Researcher: How does a nanobody grip a site where acidic side chains sit among small hydrophobic ones, across helix and strand? The target is a FabA-like domain-containing protein from Rhodovibrio.

Target sequence: MSEPALTTQLRVDPDDPCLTGHFPDRPVVPAAAILDRLAAWLETATAVEVTGVDRARIKLALLPQVTWQVHAGPHDQGRIKVTCTQDDRTALNATFTVAARDQR

Starting nanobody: DVQLVESGGGVVQPGGSLRLSCVASGYSVGSLRMGWYRQAPGKEREKVAHIGISGYTTYADSAKGRFTISRDESKNTVYLQMNSLRPEDTAAYYCRALNIFRGRVYWGQGTLVTVSS

The predicted pose of the binder on its target:
């Protein structure tokens, strides 16, 4: 088996506070919460600090209890591209700007 | 423009507790990725804890199990509860805010924590 790319899963419970006020009859995870969780994951999984979002395109709504597969590409000139899929359909593409953390 | 003011630092004995506060102005803490960093003399600034827009928290290994980051949006304030303090926790503690969509980082001026007997 080849060395796996940097990956994780993203799922939000129906009781998550980020859903408050985000459509009482159709709860949807806010884009900001998605991007914040992806940024936190990148910082945990790699030696980078996320400094912002260069670009983000969300193609599917993330509903509670739905799982997205998350894939991060390599660190390229201060950027990392992230793609999320739902059942093999592209759900999100985002490019994060990053800085290397001090390794001392 | 976001301004951050830390408070709650002081001198405490090993094993003691302190609660730091970071009051933000100019922007809601619920819309910022917020965190605490620290810098001991002669060392580089290091992450202690973060709290995201959704309320998701992460901690440095040195802080896990002892420190808790939280926020109160009604007071536009982020807290760091520090328990079981050790001399190596002695540092200046800084609040940091990141507006992830605008790519802007803000720092407070810091509050000093000294842990000594």
């Amino acid at each position: 088996m080849s060395e796996p790319a940097l990956t994780t899963q993203l799922r939000v419970d129906p009781d998550d506070p980020c859903l408050t006020g985000h459509f009482p009859d159709r709860p949807v995870v806010p884009a900001a919460a998605i991007l914040d969780r992806l940024a936190a994951w990148l910082e945990t999984a790699t030696a980078v600090e996320v400094t912002g979002v260069d670009r983000a395109r969300i193609k599917l709504a993330l509903l509670p209890q739905v799982t997205w597969q998350v894939h991060a590409g390599p660190h390229d000139q201060g950027r990392i591209k992230v793609t999320c899929t739902q059942d093999d359909r592209t759900a999100l593409n985002a490019t994060f700007t990053v800085a290397a953390r001090d390794q001392r | 423009d976001v301004q951050l003011v830390e408070s709650g630092g002081g001198v405490v004995q090993p094993g003691g507790s302190l609660r730091l506060s970071c009051v933000a102005s100019g922007y809601s803490v619920g819309s910022l990725r917020m965190g605490w960093y620290r810098q001991a003399p002669g060392k580089e600034r290091e992450k202690v804890a973060h709290i995201g827009i959704s309320g998701y928290t992460t901690y440095a290994d040195s802080a896990k199990g002892r420190f808790t980051i939280s926020r109160d949006e009604s007071k536009n304030t982020v807290y760091l509860q520090m328990n079981s303090l050790r001399p190596e926790d002695t540092a200046a503690y800084y609040c940091r805010a990141l507006n992830i969509f605008r790519g802007r980082v803000y720092w407070g001026q810091g509050t000093l924590v000294t842990v000594s007997s």

Modeller: It has to cover nonpolar surface without leaving buried charges unpaired. All structures and outcomes here are computed, not measured. Numbering runs sequentially along each chain, and mutations are always in the binder.

Researcher: What happens with p.Ser54Gly and p.Ile100Leu? Ser54 in CDR2 rests against target Ala33. Ile100 in CDR3 contacts target Gly52 and Val53, making a backbone-to-backbone hydrogen bond with the latter.

Modeller: The pair scores above the start and becomes the baseline. Leu100 keeps those contacts and adds target Leu35, while Gly54 only brushes the surface. Leucine's shape may fit better, though this round cannot separate the mutations.

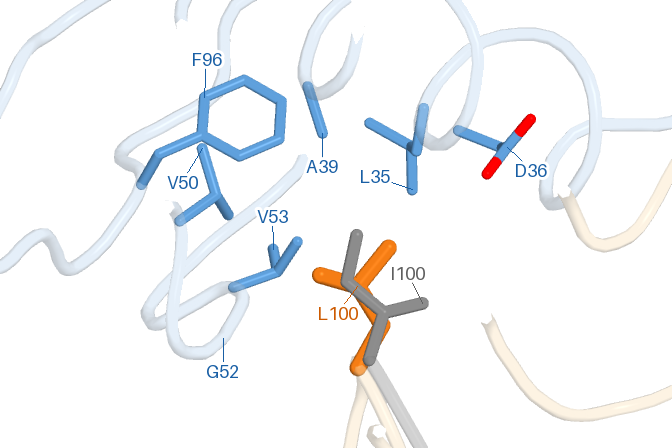
p.Ile100Leu near target Leu35, Gly52 and Val53, with the old side chain gray, the new one orange and target residues blue. Here and below, any dashes link polar atoms that lie close in one sampled model; a bond that most other predictions lack is treated as absent in the text.

Researcher: And p.Leu100Ile alone, replacing the leucine against target Leu35, Gly52 and Val53?

Modeller: It scores far below the baseline, and no reliable binding arrangement emerges. Leucine therefore matters, at least alongside Gly54, and stays. Isoleucine branches nearer the backbone, which may hinder its fit against the strand.

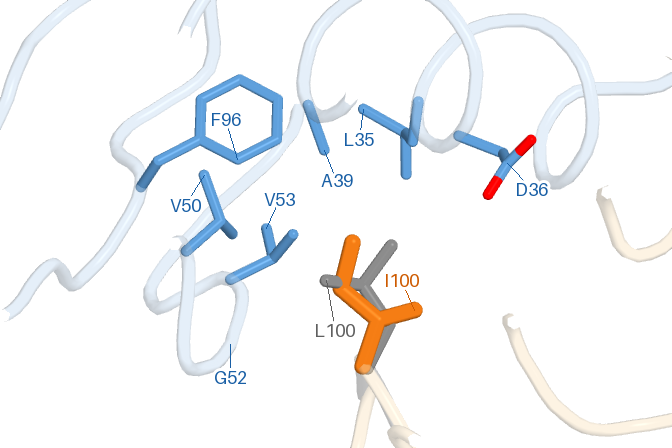
p.Leu100Ile beside target Leu35, Gly52 and Val53.

Researcher: What about p.Arg96Ser with p.Phe101Trp in CDR3? Arg96 forms a salt bridge with target Glu49, and Phe101 lies against target Ala32 and Leu35.

Modeller: Together they are expected to hurt, so neither is kept. Ser96 has no lasting contact. Trp101 meets target Leu35, Val53 and Ala56, while binder Leu100 loses Leu35. Either the missing charge pair or the rearranged packing could be responsible.

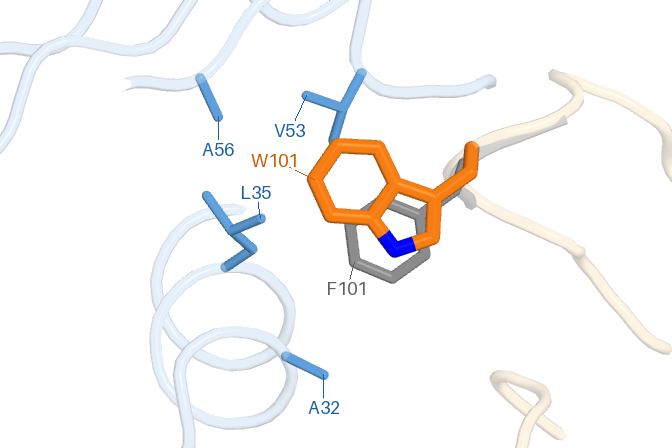
p.Phe101Trp among target Ala32, Leu35, Val53 and Ala56.

Researcher: Consider p.Ile53Trp with p.Leu100Val. Ile53 in CDR2 touches target Ala32 and Asp36, and its backbone hydrogen-bonds to Asp36. Leu100 spans target Leu35 and the strand.

Modeller: This falls far below the baseline, without a dependable pose. Tryptophan may be too bulky, or valine too short, but their effects cannot be separated.

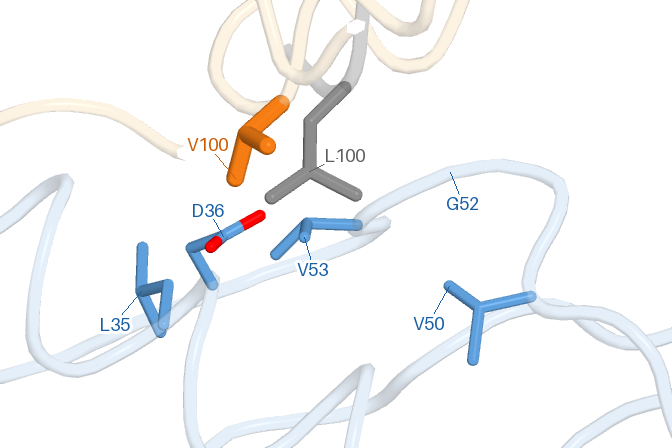
p.Leu100Val near target Leu35, Gly52 and Val53.

Researcher: How do p.Gly52Tyr and p.Ile53Met fare? Binder Gly52 in CDR2 grazes target Asp36, while Ile53 sits against target Ala32 and Asp36.

Modeller: They score below the baseline. Met53 preserves the old contacts, and Tyr52 reaches target Asp36, Ala40 and Glu43, hydrogen-bonding to the glutamate. These added contacts do not explain the decline.

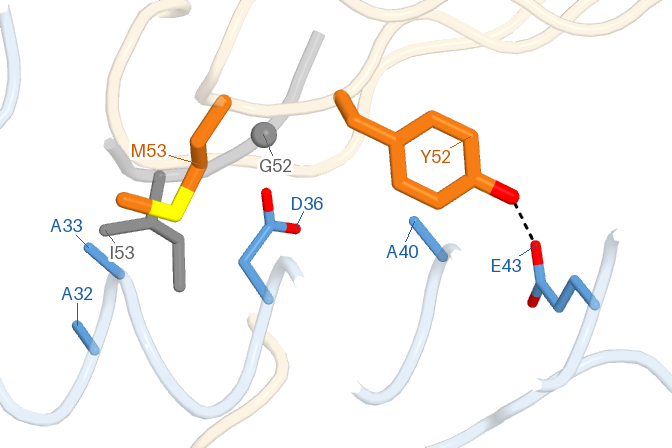
p.Ile53Met and p.Gly52Tyr with target Ala32, Asp36, Ala40 and Glu43.

Researcher: What of p.Gly52Asp and p.Leu98Val? That glycine lightly touches target Asp36, and Leu98 in CDR3 leans on target Thr51.

Modeller: The combination is expected to hurt. Asp52 presses against target Asp36, probably an unfavorable meeting of negative charges. Val98 retains target Thr51 and binder Val105 gains it, but binder Tyr56 loses target Ala40, so repulsion may not be the only cost.

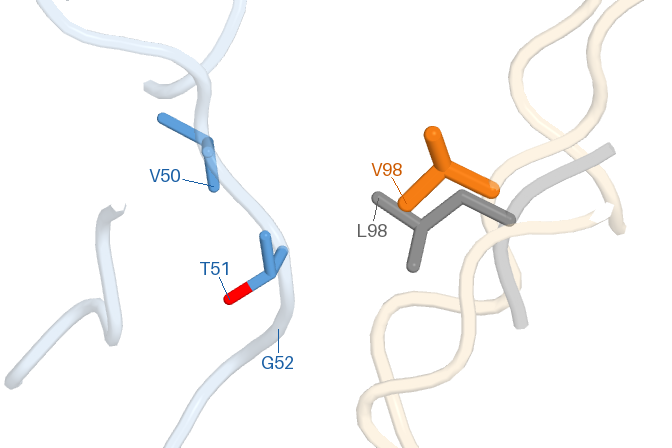
p.Leu98Val beside target Val50, Thr51 and Gly52.

Researcher: Suppose the leucine on target Thr51 changes alone, through p.Leu98Phe?

Modeller: That scores below the baseline. Phe98 covers target Val50 as well as Thr51, and binder Gly54 gains a backbone hydrogen bond with target Cys18. The contacts offer no clear cause for the loss.

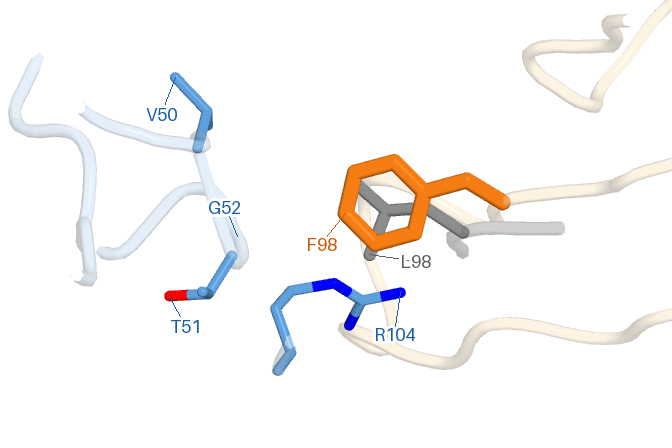
p.Leu98Phe with target Val50, Thr51, Gly52 and Arg104.

Researcher: And p.Val105Ile? This CDR3 valine has no consistent contact with the target.

Modeller: It is expected to help and joins the baseline. Ile105 packs against target Thr51, so the extra carbon plausibly closes a small gap.

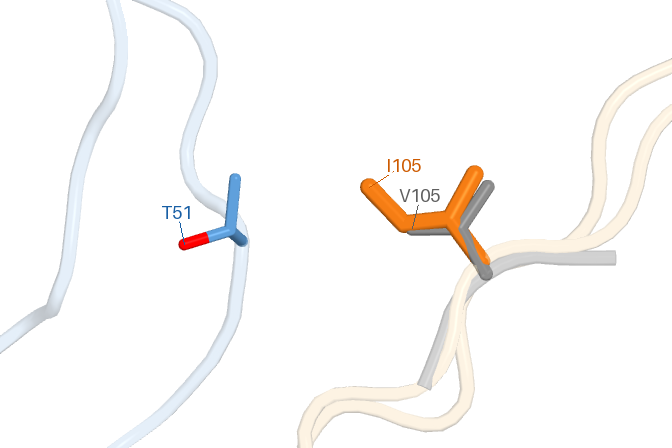
p.Val105Ile next to target Thr51.

Researcher: What does p.Arg96Val do, replacing the arginine paired with target Glu49?

Modeller: The design scores far below the new baseline. Val96 makes no steady contact. This single mutation shows that Arg96 matters, most likely through its salt bridge, which a short, neutral side chain cannot form.

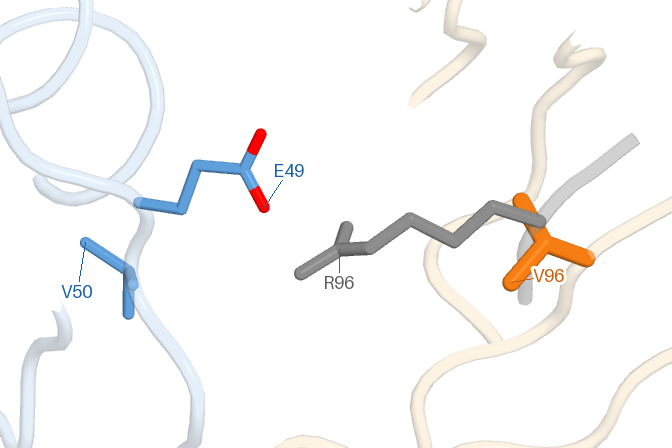
p.Arg96Val near target Glu49 and Val50.

Researcher: Take p.Ile53Leu with p.Ile105Phe. Ile53 contacts target Ala32 and Asp36, and Ile105 contacts target Thr51.

Modeller: These are expected to hurt, so both isoleucines stay. Leu53 still touches Asp36 but loses Ala32 and the backbone hydrogen bond. Phe105 simply retains Thr51. The losses at 53 suggest a cause, although the ring may contribute.

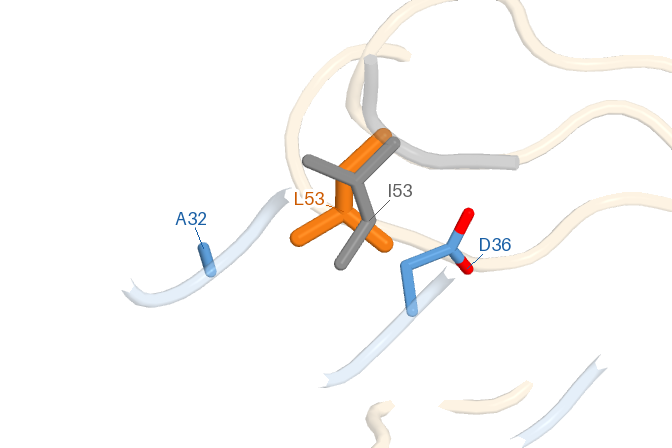
p.Ile53Leu beside target Ala32 and Asp36.

Researcher: In CDR1, Arg33 forms salt bridges with target Asp36 and Glu43 and touches Ala39. What follows from p.Arg33Pro?

Modeller: It is expected to hurt greatly. Pro33 merely rests on Asp36. Binder His50 picks up target Asp36 and Ala40, and binder Arg96 pairs with Glu43, but these gains apparently cannot replace the original bridges. Proline may also strain the backbone.

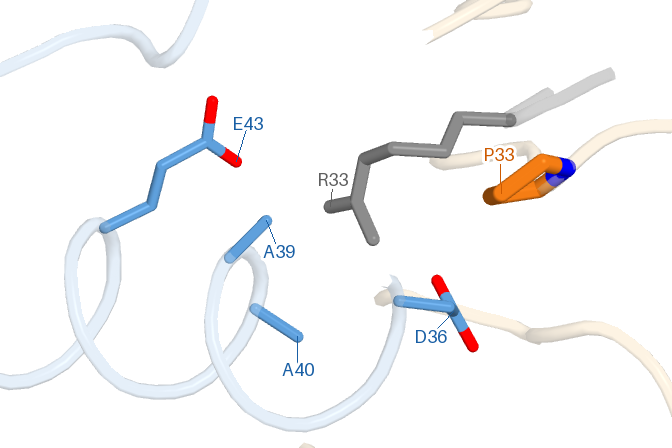
p.Arg33Pro with target Asp36, Ala39, Ala40 and Glu43.

Researcher: How about p.Arg33Phe with p.Gly103Arg? Arg33 bridges those acids, while Gly103 in CDR3 skims target Thr51 and Gly52.

Modeller: The pair scores far below the baseline. Phe33 covers target Asp36, Ala39 and Ala40 without balancing any charge. Arg103 gains a salt bridge to target Asp54 but approaches the positive target Arg79, and packing shifts at binder Tyr56 and Phe101. Losing Arg33 probably contributes, given the previous round.

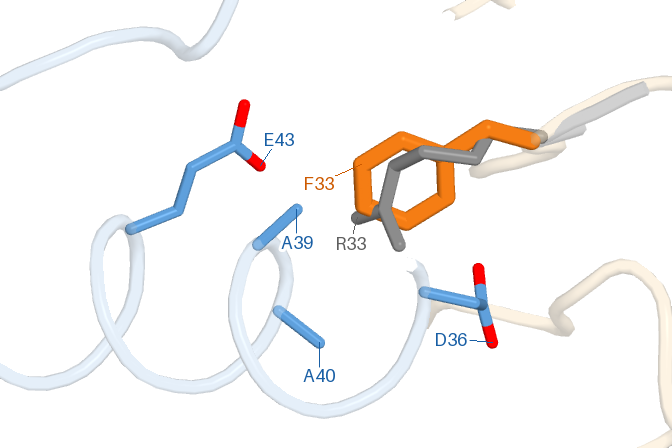
p.Arg33Phe facing target Asp36, Ala39, Ala40 and Glu43.

Researcher: And p.Gly54Ile with p.Gly103Pro? Gly54 brushes target Asp16, Cys18 and Ala33, and Gly103 just reaches the target strand.

Modeller: A large drop puts this below the baseline, with no convincing placement of the binder. Either glycine may provide clearance or backbone freedom that its replacement removes.

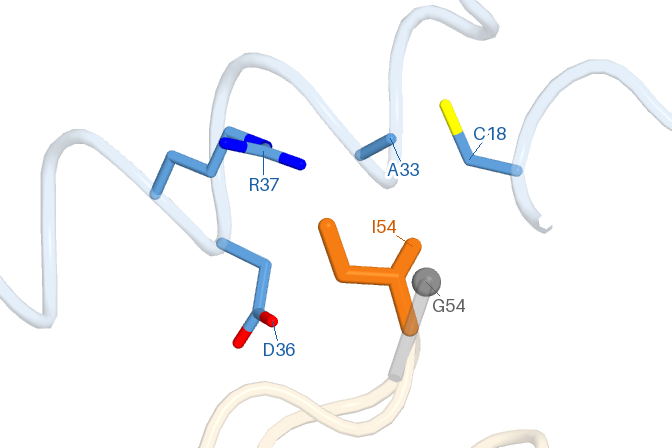
p.Gly54Ile near target Cys18, Ala33, Asp36 and Arg37.

Researcher: What comes of p.Arg33His and p.His50Tyr? Arg33 pairs with target Asp36 and Glu43, while His50 in CDR2 hardly reaches Glu43.

Modeller: They are expected to hurt substantially. His33 hydrogen-bonds to Asp36, and Tyr50 bonds to that residue's backbone and touches target Ala40. These bonds seem a poor substitute for a long, positive side chain serving both acids.

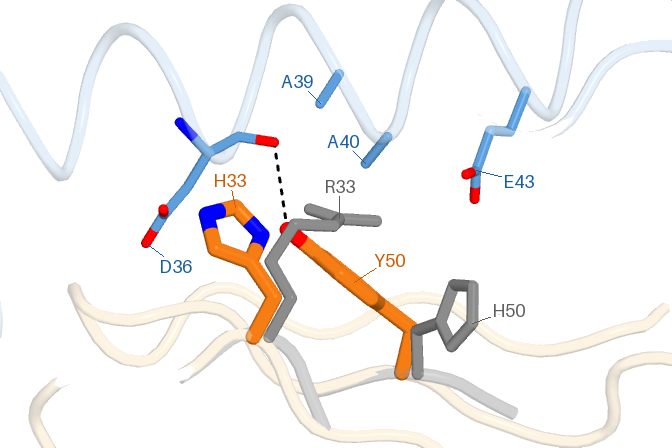
p.Arg33His and p.His50Tyr beside target Asp36, Ala40 and Glu43.

Researcher: Consider p.Tyr56Arg with p.Leu98Asn. Tyr56 in CDR2 lies on target Arg37 and Ala40, and Leu98 on target Thr51.

Modeller: This scores above the baseline, and both mutations carry forward. Arg56 only grazes Arg37, while Asn98 hydrogen-bonds to the backbone of Thr51. A small amide may suit that exposed backbone better than a hydrophobic group, but neither mutation can take sole credit.

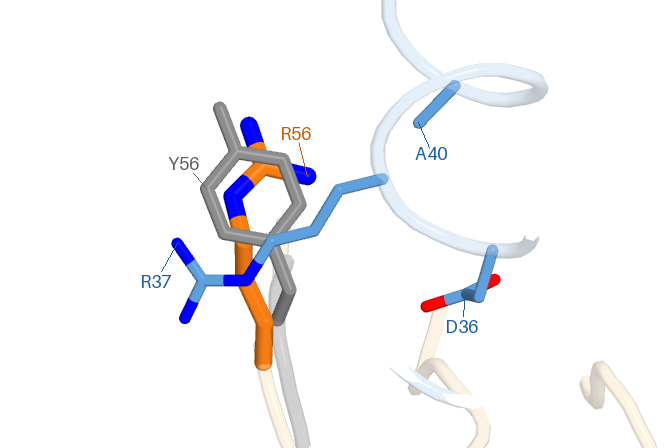
p.Tyr56Arg near target Asp36, Arg37 and Ala40.

Researcher: What about p.Arg33Gln and p.Phe101Ile? Arg33 still bridges target Asp36 and Glu43, and Phe101 covers target Ala32 and Leu35.

Modeller: They score far below the updated baseline and leave the pose uncertain. Glutamine lacks the charge and isoleucine the broad ring, so two anchors may be weakened together.

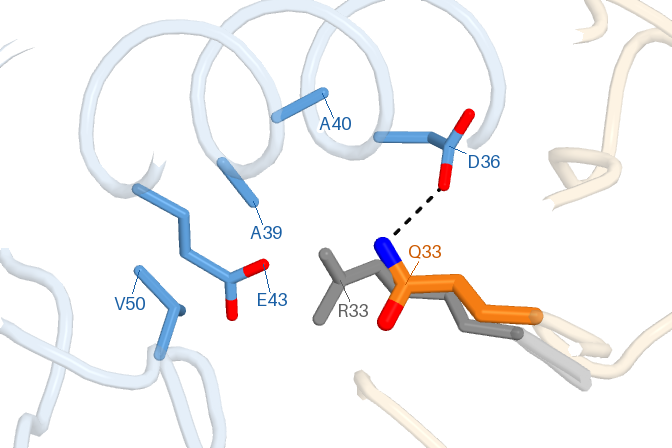
p.Arg33Gln with target Asp36, Ala39 and Glu43.

Researcher: And p.Asn99His with p.Arg104Leu? Both original CDR3 residues make only glancing contact with target Thr51.

Modeller: The pair is expected to hurt. Both replacements remain marginal to the interface, and binder Arg33 gains a hydrogen bond to the backbone of target Val50. That leaves the outcome unexplained.

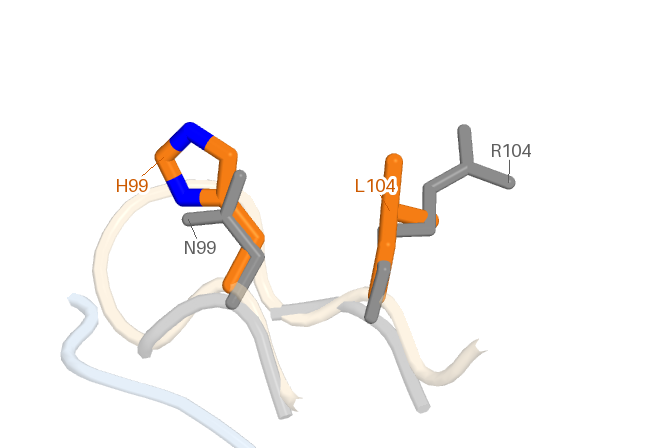
p.Asn99His and p.Arg104Leu, with no target residue close enough to draw.

Researcher: How does p.Gly52Arg with p.Leu100Ile fare? Binder Gly52 skims target Asp36, and Leu100 contacts target Leu35, Gly52 and Val53.

Modeller: It scores far below the baseline, with no trustworthy pose. Ile100 alone has a similar effect earlier, so this says little about arginine at 52.

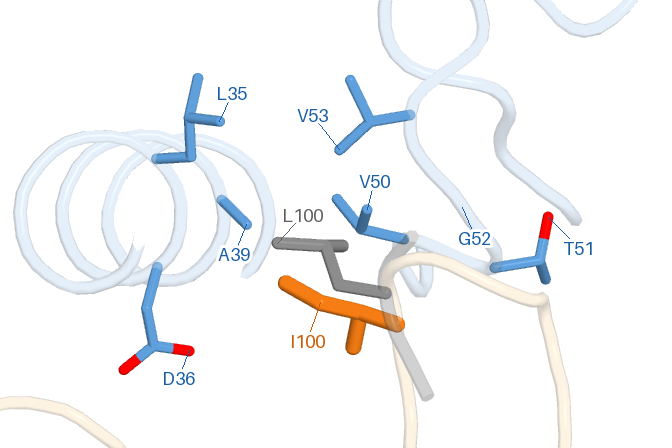
p.Leu100Ile among target Leu35, Thr51, Gly52 and Val53.

Researcher: Which design is best overall?

Modeller: The one carrying p.Ser54Gly, p.Tyr56Arg, p.Leu98Asn, p.Ile100Leu and p.Val105Ile. It scores far above the start, and its interface is predicted with moderate confidence.

Its sequence: DVQLVESGGGVVQPGGSLRLSCVASGYSVGSLRMGWYRQAPGKEREKVAHIGIGGRTTYADSAKGRFTISRDESKNTVYLQMNSLRPEDTAAYYCRANNLFRGRIYWGQGTLVTVSS

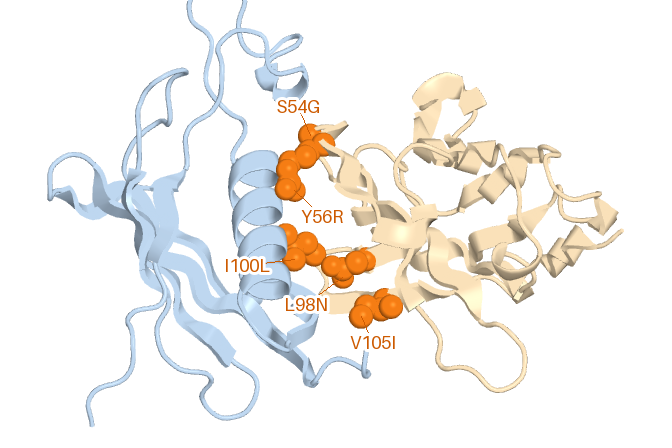
The whole final complex, with the target pale blue, the binder pale orange and side chains that differ from the start as orange spheres.

Researcher: So what does this target want from a binder?

Modeller: The predictions favor long, positive side chains facing its acids: binder Arg33 for target Asp36 and Glu43, and binder Arg96 for target Glu49. They also favor particular hydrophobic shapes. Leu100 reaches target Leu35 while its backbone pairs with target Val53, and Ile105 meets target Thr51.

Ile53 and Phe101 cover the target helix around Ala32, and Asn98 offers an amide to the strand backbone. Support for these three comes mainly from paired mutations, as does the case for keeping glycine at binder positions 52, 54 and 103.

The predictions argue against removing either anchoring arginine, branching close to the backbone at 100, putting phenylalanine at 98 and, more tentatively, placing an acid beside target Asp36. Bulkier residues often add contacts here while the design scores lower, so matching charge and shape appears to count for more than touching extra surface.